# Tuning a nanobody against RimM

The target is ribosome maturation factor RimM from Halalkalibacterium halodurans.

Target sequence: MSKWLNVGKIVNTHGVRGEVRVLSTTDFEDDRFSSGKTLYVMRPNQNERVAVTVASHRKHKNFDLLCFEGYPSINDVEAFKGGRLQVPIEDRPELGEGEFFYHEIIGCSVVTIAGEELGKVKEILSPGANDVWVVQCRRGGKDLLIPYIEQVVKQVDLEKQQITIEPMEGLLE

Starting nanobody, numbered sequentially along its chain: QLQLVESGGGLVQAGGSMRLSCAASRNIVFDVMGWHRQAPGKQRELVAKILFSSTGYADSVKGRFTISRDNTKNTVYLQMNSLKVEDTAVYYCAARELRSKEQYWGQGTQVTVSS

Modelled complex:
Amino acid sequence: MSKWLNVGKIVNTHGVRGEVRVLSTTDFEDDRFSSGKTLYVMRPNQNERVAVTVASHRKHKNFDLLCFEGYPSINDVEAFKGGRLQVPIEDRPELGEGEFFYHEIIGCSVVTIAGEELGKVKEILSPGANDVWVVQCRRGGKDLLIPYIEQVVKQVDLEKQQITIEPMEGLLE
Amino acid sequence: QLQLVESGGGLVQAGGSMRLSCAASRNIVFDVMGWHRQAPGKQRELVAKILFSSTGYADSVKGRFTISRDNTKNTVYLQMNSLKVEDTAVYYCAARELRSKEQYWGQGTQVTVSS
């Protein structure tokens, strides 16, 4: 069964020539948006991905602007609004014990190795090879960002829906 | 609000080495830190970027330049080896806040590589 990595969200169309505005979650994989790369659009309220090939890519303030081969007008891409851009994890045909689906991590409680409960995961950011889990703190305040790296994330227990971390310097404010 | 101050630029002969530093005014653990450069008459281009342990480089500098960071000093470095005349440019430190995507720039430091 294929597993999928979110690399961006199509937040709107841009102009009439088939560009879409993408809020990227893959800062270190910007070559994924290079001309000729294959991406997959999961449209809102759809259960099927549409394969697209990047025709062009340019930066625009806080967004990436993409055009796709065969989609030269706004009419071709209007249905992509609100969709997610994804890539398959085909070079990893088996998910290792350190790889998880998005829905498996959202809602997990986050505790430190000392037993302090910090909050629950509410969002996942995918800036590169390492995902960042956004934790809504138990008592409110600023969200915590937890990089999914071996130095920080010590255990993920999906049965208990509990993630154990060892904070590094500067991680907890 | 993030202030970035570059240092370490100057004149260097081709084949030489130079290290640039970028001091940040706050914790940069959750910023995508990077170096960009702009040669006369050219558009600004990404040179290198770093977030946590992940790094990325422009093809033109891969194998010659190394980006690194010291989070205890809120500082990012660019080690530039085997410098070429075409590396001559103003080098800018950049930060992009991971969640908000807000972009911050330093004022730049000149690197001049003489033949």

All structures and binding outcomes here are computed predictions rather than measurements.

## Step 1

Q: What does V to N at position 29 do in the nanobody's CDR1?

A: Predicted affinity holds steady, so the starting design remains the running best. Valine only grazes target M168, suggesting there is little to lose. The polar asparagine cannot be placed reliably.

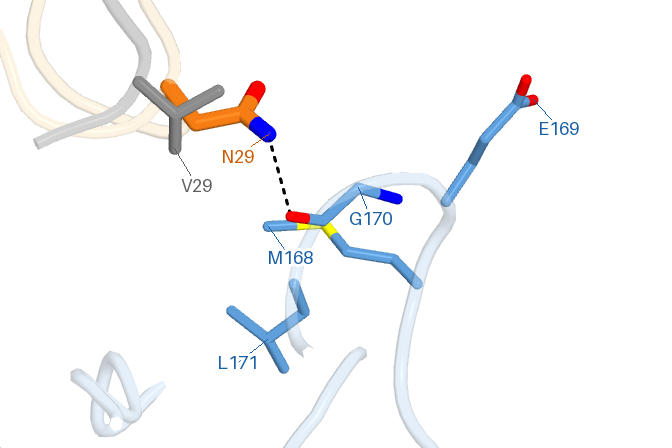
V to N at position 29, with the old side chain gray, the new one orange and target M168, E169, G170 and L171 blue. Only one of the repeated predictions is pictured each time, with dashes for its possible hydrogen bonds; the discussion ignores those that don't recur across predictions.

## Step 2

Q: How does R to H at position 99, in CDR3, fare?

A: The modelled interaction gets weaker, and R99 stays. Despite the like charge of target K122 nearby, arginine forms salt bridges with target E123 and D143 and rests against L125. Histidine's placement is uncertain, but a shorter, mostly neutral side chain probably cannot maintain those bridges.

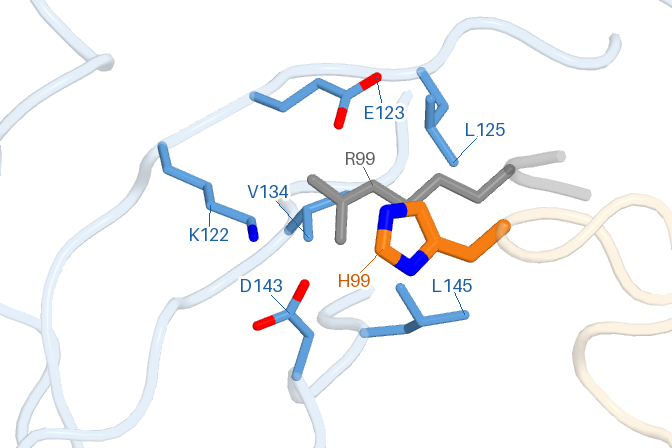
R to H at position 99, with target K122, E123, L125 and D143.

## Step 3

Q: What about F to W at position 52, in CDR2?

A: Predicted affinity falls, so F52 is retained. Its ring lies against the hydrophobic target residues V132 and P147. Tryptophan may be too bulky here, though its position is unresolved.

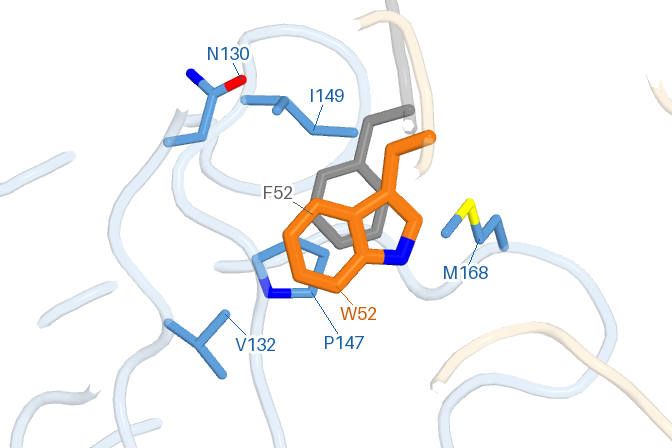
F to W at position 52, with target V132, P147 and I149.

## Step 4

Q: What happens with K to H at position 49, in CDR2, plus R to K at position 96, in CDR3?

A: The pair weakens the modelled interaction and is dropped. Binder K49 touches target D27 and F28 and hydrogen-bonds to the D27 backbone, while binder R96 forms a salt bridge with that aspartate. Neither newcomer has a dependable position, and neither can be blamed alone.

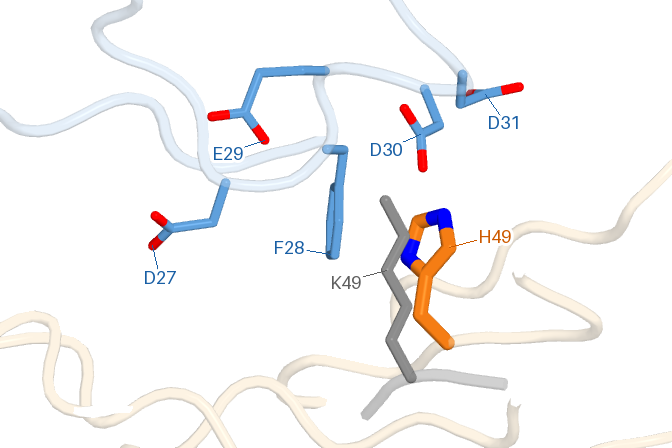
K to H at position 49, with target D27, F28 and E29.

## Step 5

Q: Does S to M at position 54, in CDR2, make a difference?

A: Predicted affinity is about the same, and the running best stands. Serine sits against target F28. Methionine offers more hydrophobic surface, but where it settles is unclear.

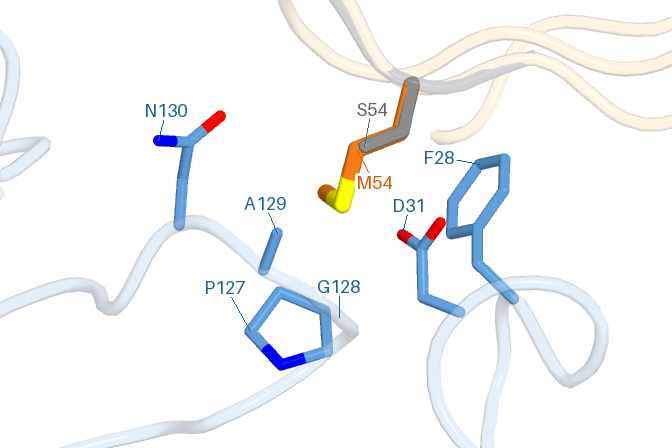
S to M at position 54, with the old binder overlaid on the new pose near target F28, A129 and N130.

## Step 6

Q: What comes of V to I at position 32, in CDR1?

A: The modelled interaction hardly changes, so valine stays. It touches target D27 and F28, whereas the larger isoleucine meets only D27. Elsewhere, binder V29 gains contact with target G170, and binder R99 fits less closely against target D143.

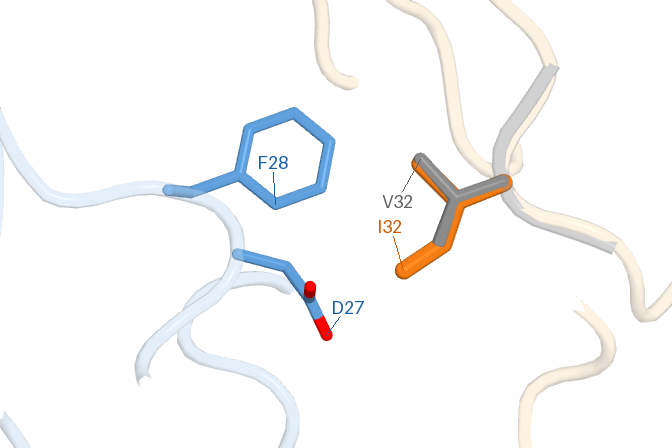
V to I at position 32, with the old binder overlaid on the new pose beside target D27 and F28.

## Step 7

Q: How does CDR3 respond to R to N at position 99?

A: Predicted affinity falls, and the replacement is discarded. Asparagine cannot be located with confidence, but it lacks the charge and reach that arginine uses to pair with target E123 and D143, a likely reason for the loss.

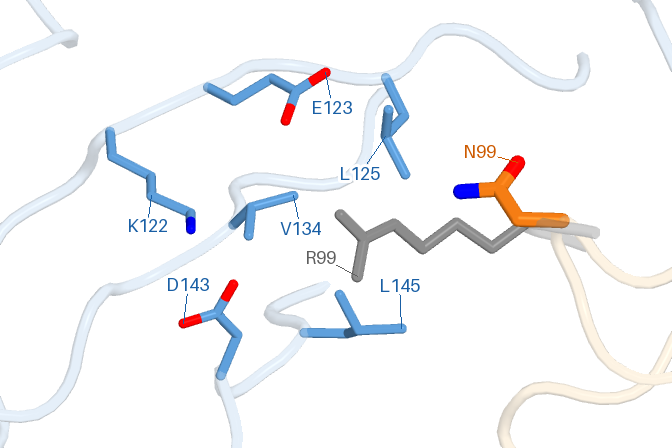
R to N at position 99, with target E123, L125 and D143.

## Step 8

Q: What is the effect of I to K at position 50, in CDR2?

A: Predicted affinity stays level, leaving the starting design in place. Isoleucine merely brushes target F28, so it probably contributes little directly. The charged lysine's orientation is uncertain.

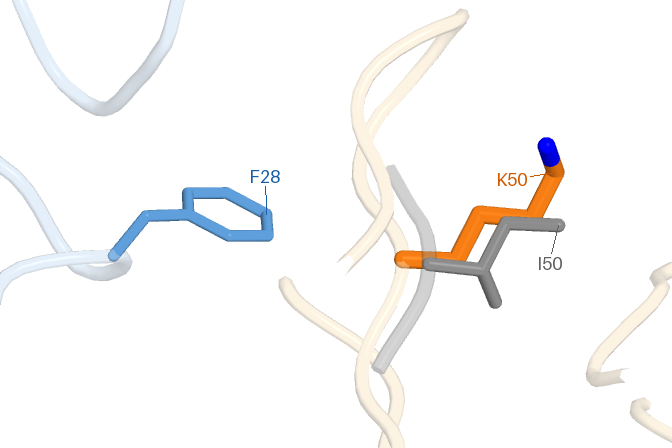
I to K at position 50, with target F28.

## Step 9

Q: What about F to L at position 30, in CDR1, together with K to R at position 101, in CDR3?

A: The modelled interaction gets stronger, making this the running best. Leucine keeps phenylalanine's contacts with target L145 and L171 but gives up P147. Where lysine has no lasting partner, arginine lies along target L23 and T25, hydrogen-bonds to the S24 backbone and forms a salt bridge with D27.

Binder V29 also settles against target M168, and binder R99 against target L145. Arginine's broad, charged tip is a plausible source of the gain, but the step does not separate the replacements.

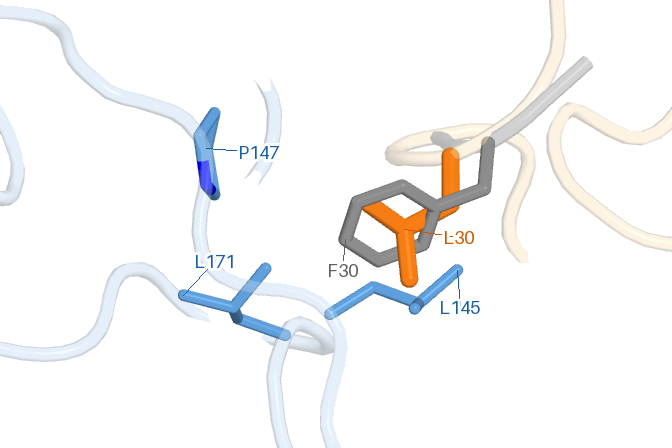
F to L at position 30, with target L145, P147 and L171.

## Step 10

Q: What does D to L at position 31 do in CDR1?

A: Predicted affinity rises, and L31 joins the running best. Neither residue holds a steady contact with the target, and binder R99 loses touch with target L145, so the contacts do not explain the gain. Removing a negative charge may help against this acidic target.

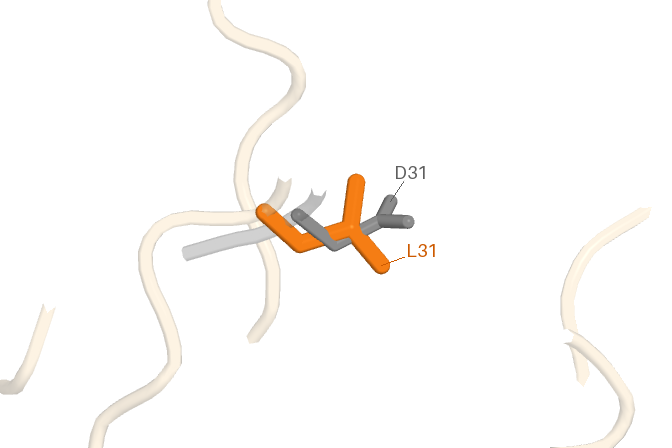
D to L at position 31, with no target residue near enough to draw.

## Step 11

Q: How does F to Q at position 52, in CDR2, turn out?

A: The modelled interaction weakens, so phenylalanine stays. In the running best it contacts target N130, V132, P147 and I149, of which glutamine keeps only N130 and I149. Binder R99 also leaves target L125. New contacts from binder V29 and L30 apparently cannot make up for the ring's hydrophobic fit.

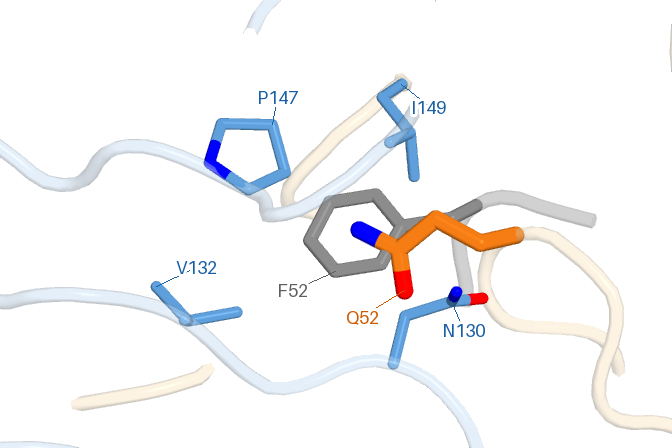
F to Q at position 52, with target N130, V132, P147 and I149.

## Step 12

Q: What does V to I at position 32 do in the current CDR1?

A: Predicted affinity is essentially unchanged, and V32 remains. This time isoleucine adds target F28 to valine's contact with D27, amid small shifts elsewhere. Either branched side chain seems adequate.

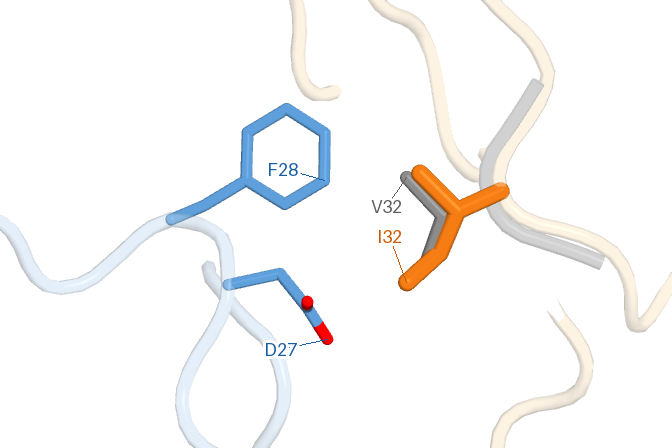
V to I at position 32, with target D27 and F28.

## Step 13

Q: What follows from R to L at position 99, in CDR3?

A: Predicted affinity falls sharply, and arginine is kept. The salt bridges to target E123 and D143 vanish, and leucine only skims L125, V134 and D143. Binder V32 and F52 lose contacts too. Hydrophobic bulk appears a poor substitute for a long, charged side chain here.

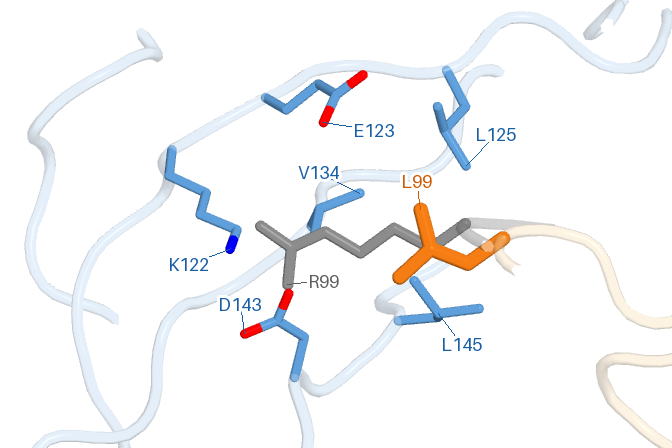
R to L at position 99, with target E123, L125, V134 and D143.

## Step 14

Q: How about N to L at position 27, in CDR1, with R to S at position 96, in CDR3?

A: The modelled interaction is about as strong as before, and neither is carried forward. Leucine trades asparagine's contact with target G170 for the hydrophobic M168 and L171. Serine loses arginine's salt bridge to target D27 and its hydrogen bond to the N62 backbone. Gains, including a hydrogen bond from binder S54 to the target A129 backbone, may offset those losses.

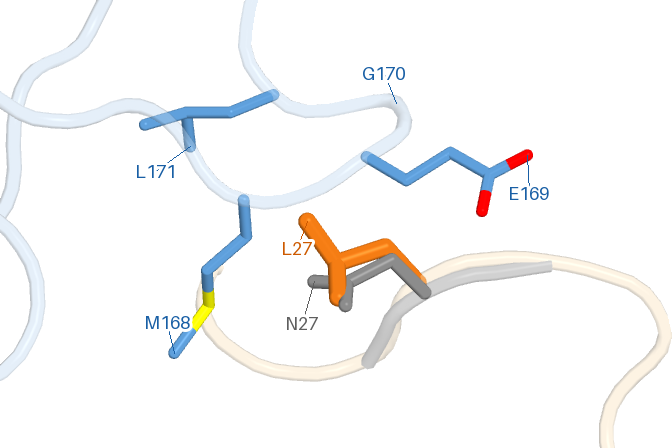
N to L at position 27, with the old binder overlaid on the new pose near target M168, G170 and L171.

## Step 15

Q: Where does R to S at position 99, in CDR3, lead?

A: The modelled interaction gets weaker, so R99 stays. Serine scarcely reaches target L125 and L145 and cannot form the salt bridges to E123 and D143. New contacts elsewhere, with target A129 and T25, seem insufficient to compensate.

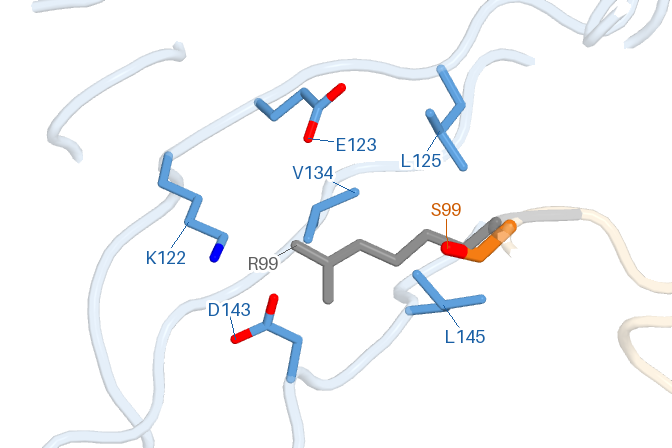
R to S at position 99, with target E123, L125, D143 and L145.

## Step 16

Q: Does S to T at position 53, in CDR2, shift the prediction?

A: Predicted affinity barely moves, and serine remains. Both small hydroxyl side chains just graze target N130. Binder F52 loses contact with target I149 at no evident cost.

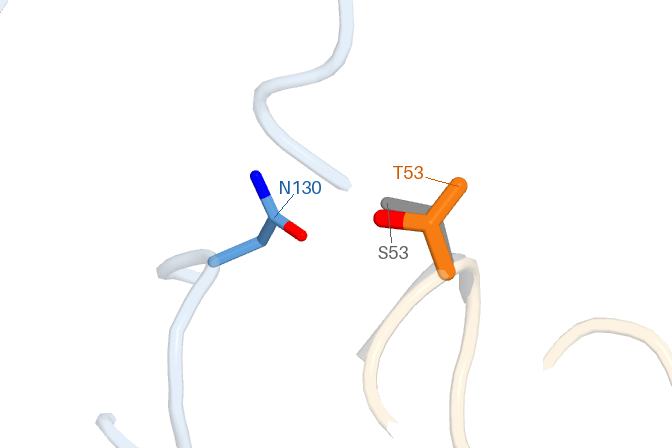
S to T at position 53, with target N130.

## Step 17

Q: What happens with R to N at position 96, in CDR3?

A: Predicted affinity falls, so the running best keeps arginine. Asparagine finds no stable partner, forfeiting the salt bridge to target D27 and the hydrogen bond to the N62 backbone. This suggests that those bonds matter and that other changes mask their loss in step 14.

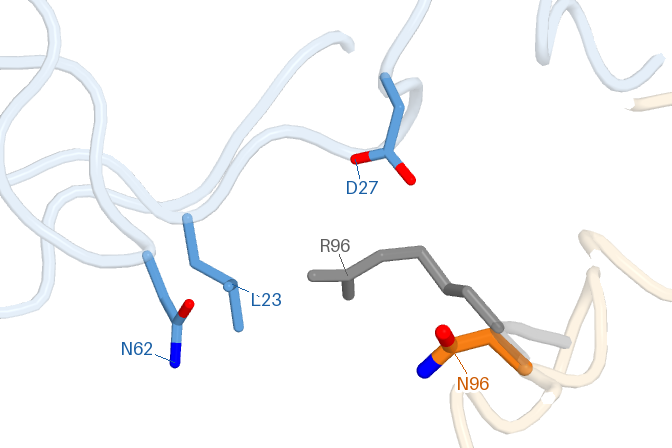
R to N at position 96, with target L23, D27 and N62.

## Step 18

Q: How does L to S at position 30, in CDR1, fare?

A: The modelled interaction gets slightly stronger, and S30 enters the running best. Serine keeps leucine's contact with target L145 but loses P147 and L171, while binder F52 leaves target N130 and I149. However, binder N27 gains hydrogen bonds to target E173 and the G170 backbone, and binder V29 meets target G170. A smaller residue may let the loop settle differently.

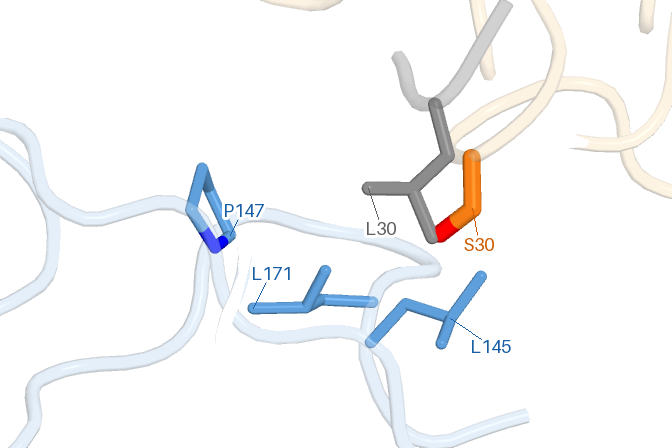
L to S at position 30, with target L145, P147 and L171.

## Step 19

Q: What does S to Y at position 54 do in CDR2?

A: Predicted affinity falls, and serine stays. Tyrosine exchanges target F28 for A129, N130 and I149, with a hydrogen bond to N130. Meanwhile, binder N27 loses its bond to target E173, and binder L98 and R99 lose target V132 and V134, respectively. Fitting the large ring may cost more elsewhere than it gains locally.

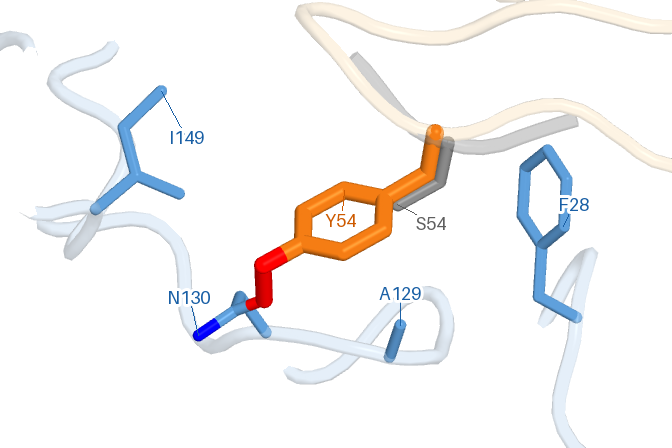
S to Y at position 54, with target F28, A129, N130 and I149.

## What RimM wants from a binder

The best design overall comes from step 18: QLQLVESGGGLVQAGGSMRLSCAASRNIVSLVMGWHRQAPGKQRELVAKILFSSTGYADSVKGRFTISRDNTKNTVYLQMNSLKVEDTAVYYCAARELRSREQYWGQGTQVTVSS

It carries F to S at position 30, D to L at position 31 and K to R at position 101. Its predicted affinity is far above the starting design's, with moderate confidence in the modelled interface.

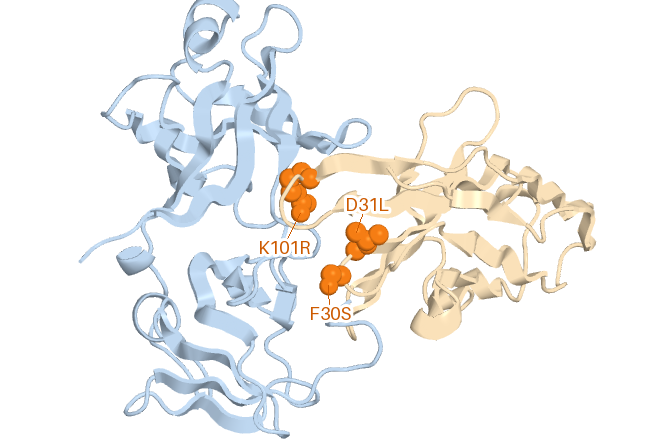
The final complex, with the target pale blue, the binder pale orange and side chains that differ from the start as orange spheres.

The predictions favor long, positively charged side chains facing the target's acidic residues. Binder R99, paired with target E123 and D143, is the clearest case, since histidine, asparagine, serine and especially leucine all lower predicted affinity. Binder K49, R96 and R101 gather around target D27, although only R96 is tested alone.

Hydrophobic contacts complete the interface. Binder F52, against target P147, is preferred to both tryptophan and glutamine. Binder L51 and L98, never varied, rest against target P127. In CDR1, the predictions favor leucine over aspartate at position 31 and, slightly, serine over leucine at position 30.

The replacements to avoid, on these predictions, are those that remove R99, remove R96 without compensation, swap out F52 or put tyrosine at position 54.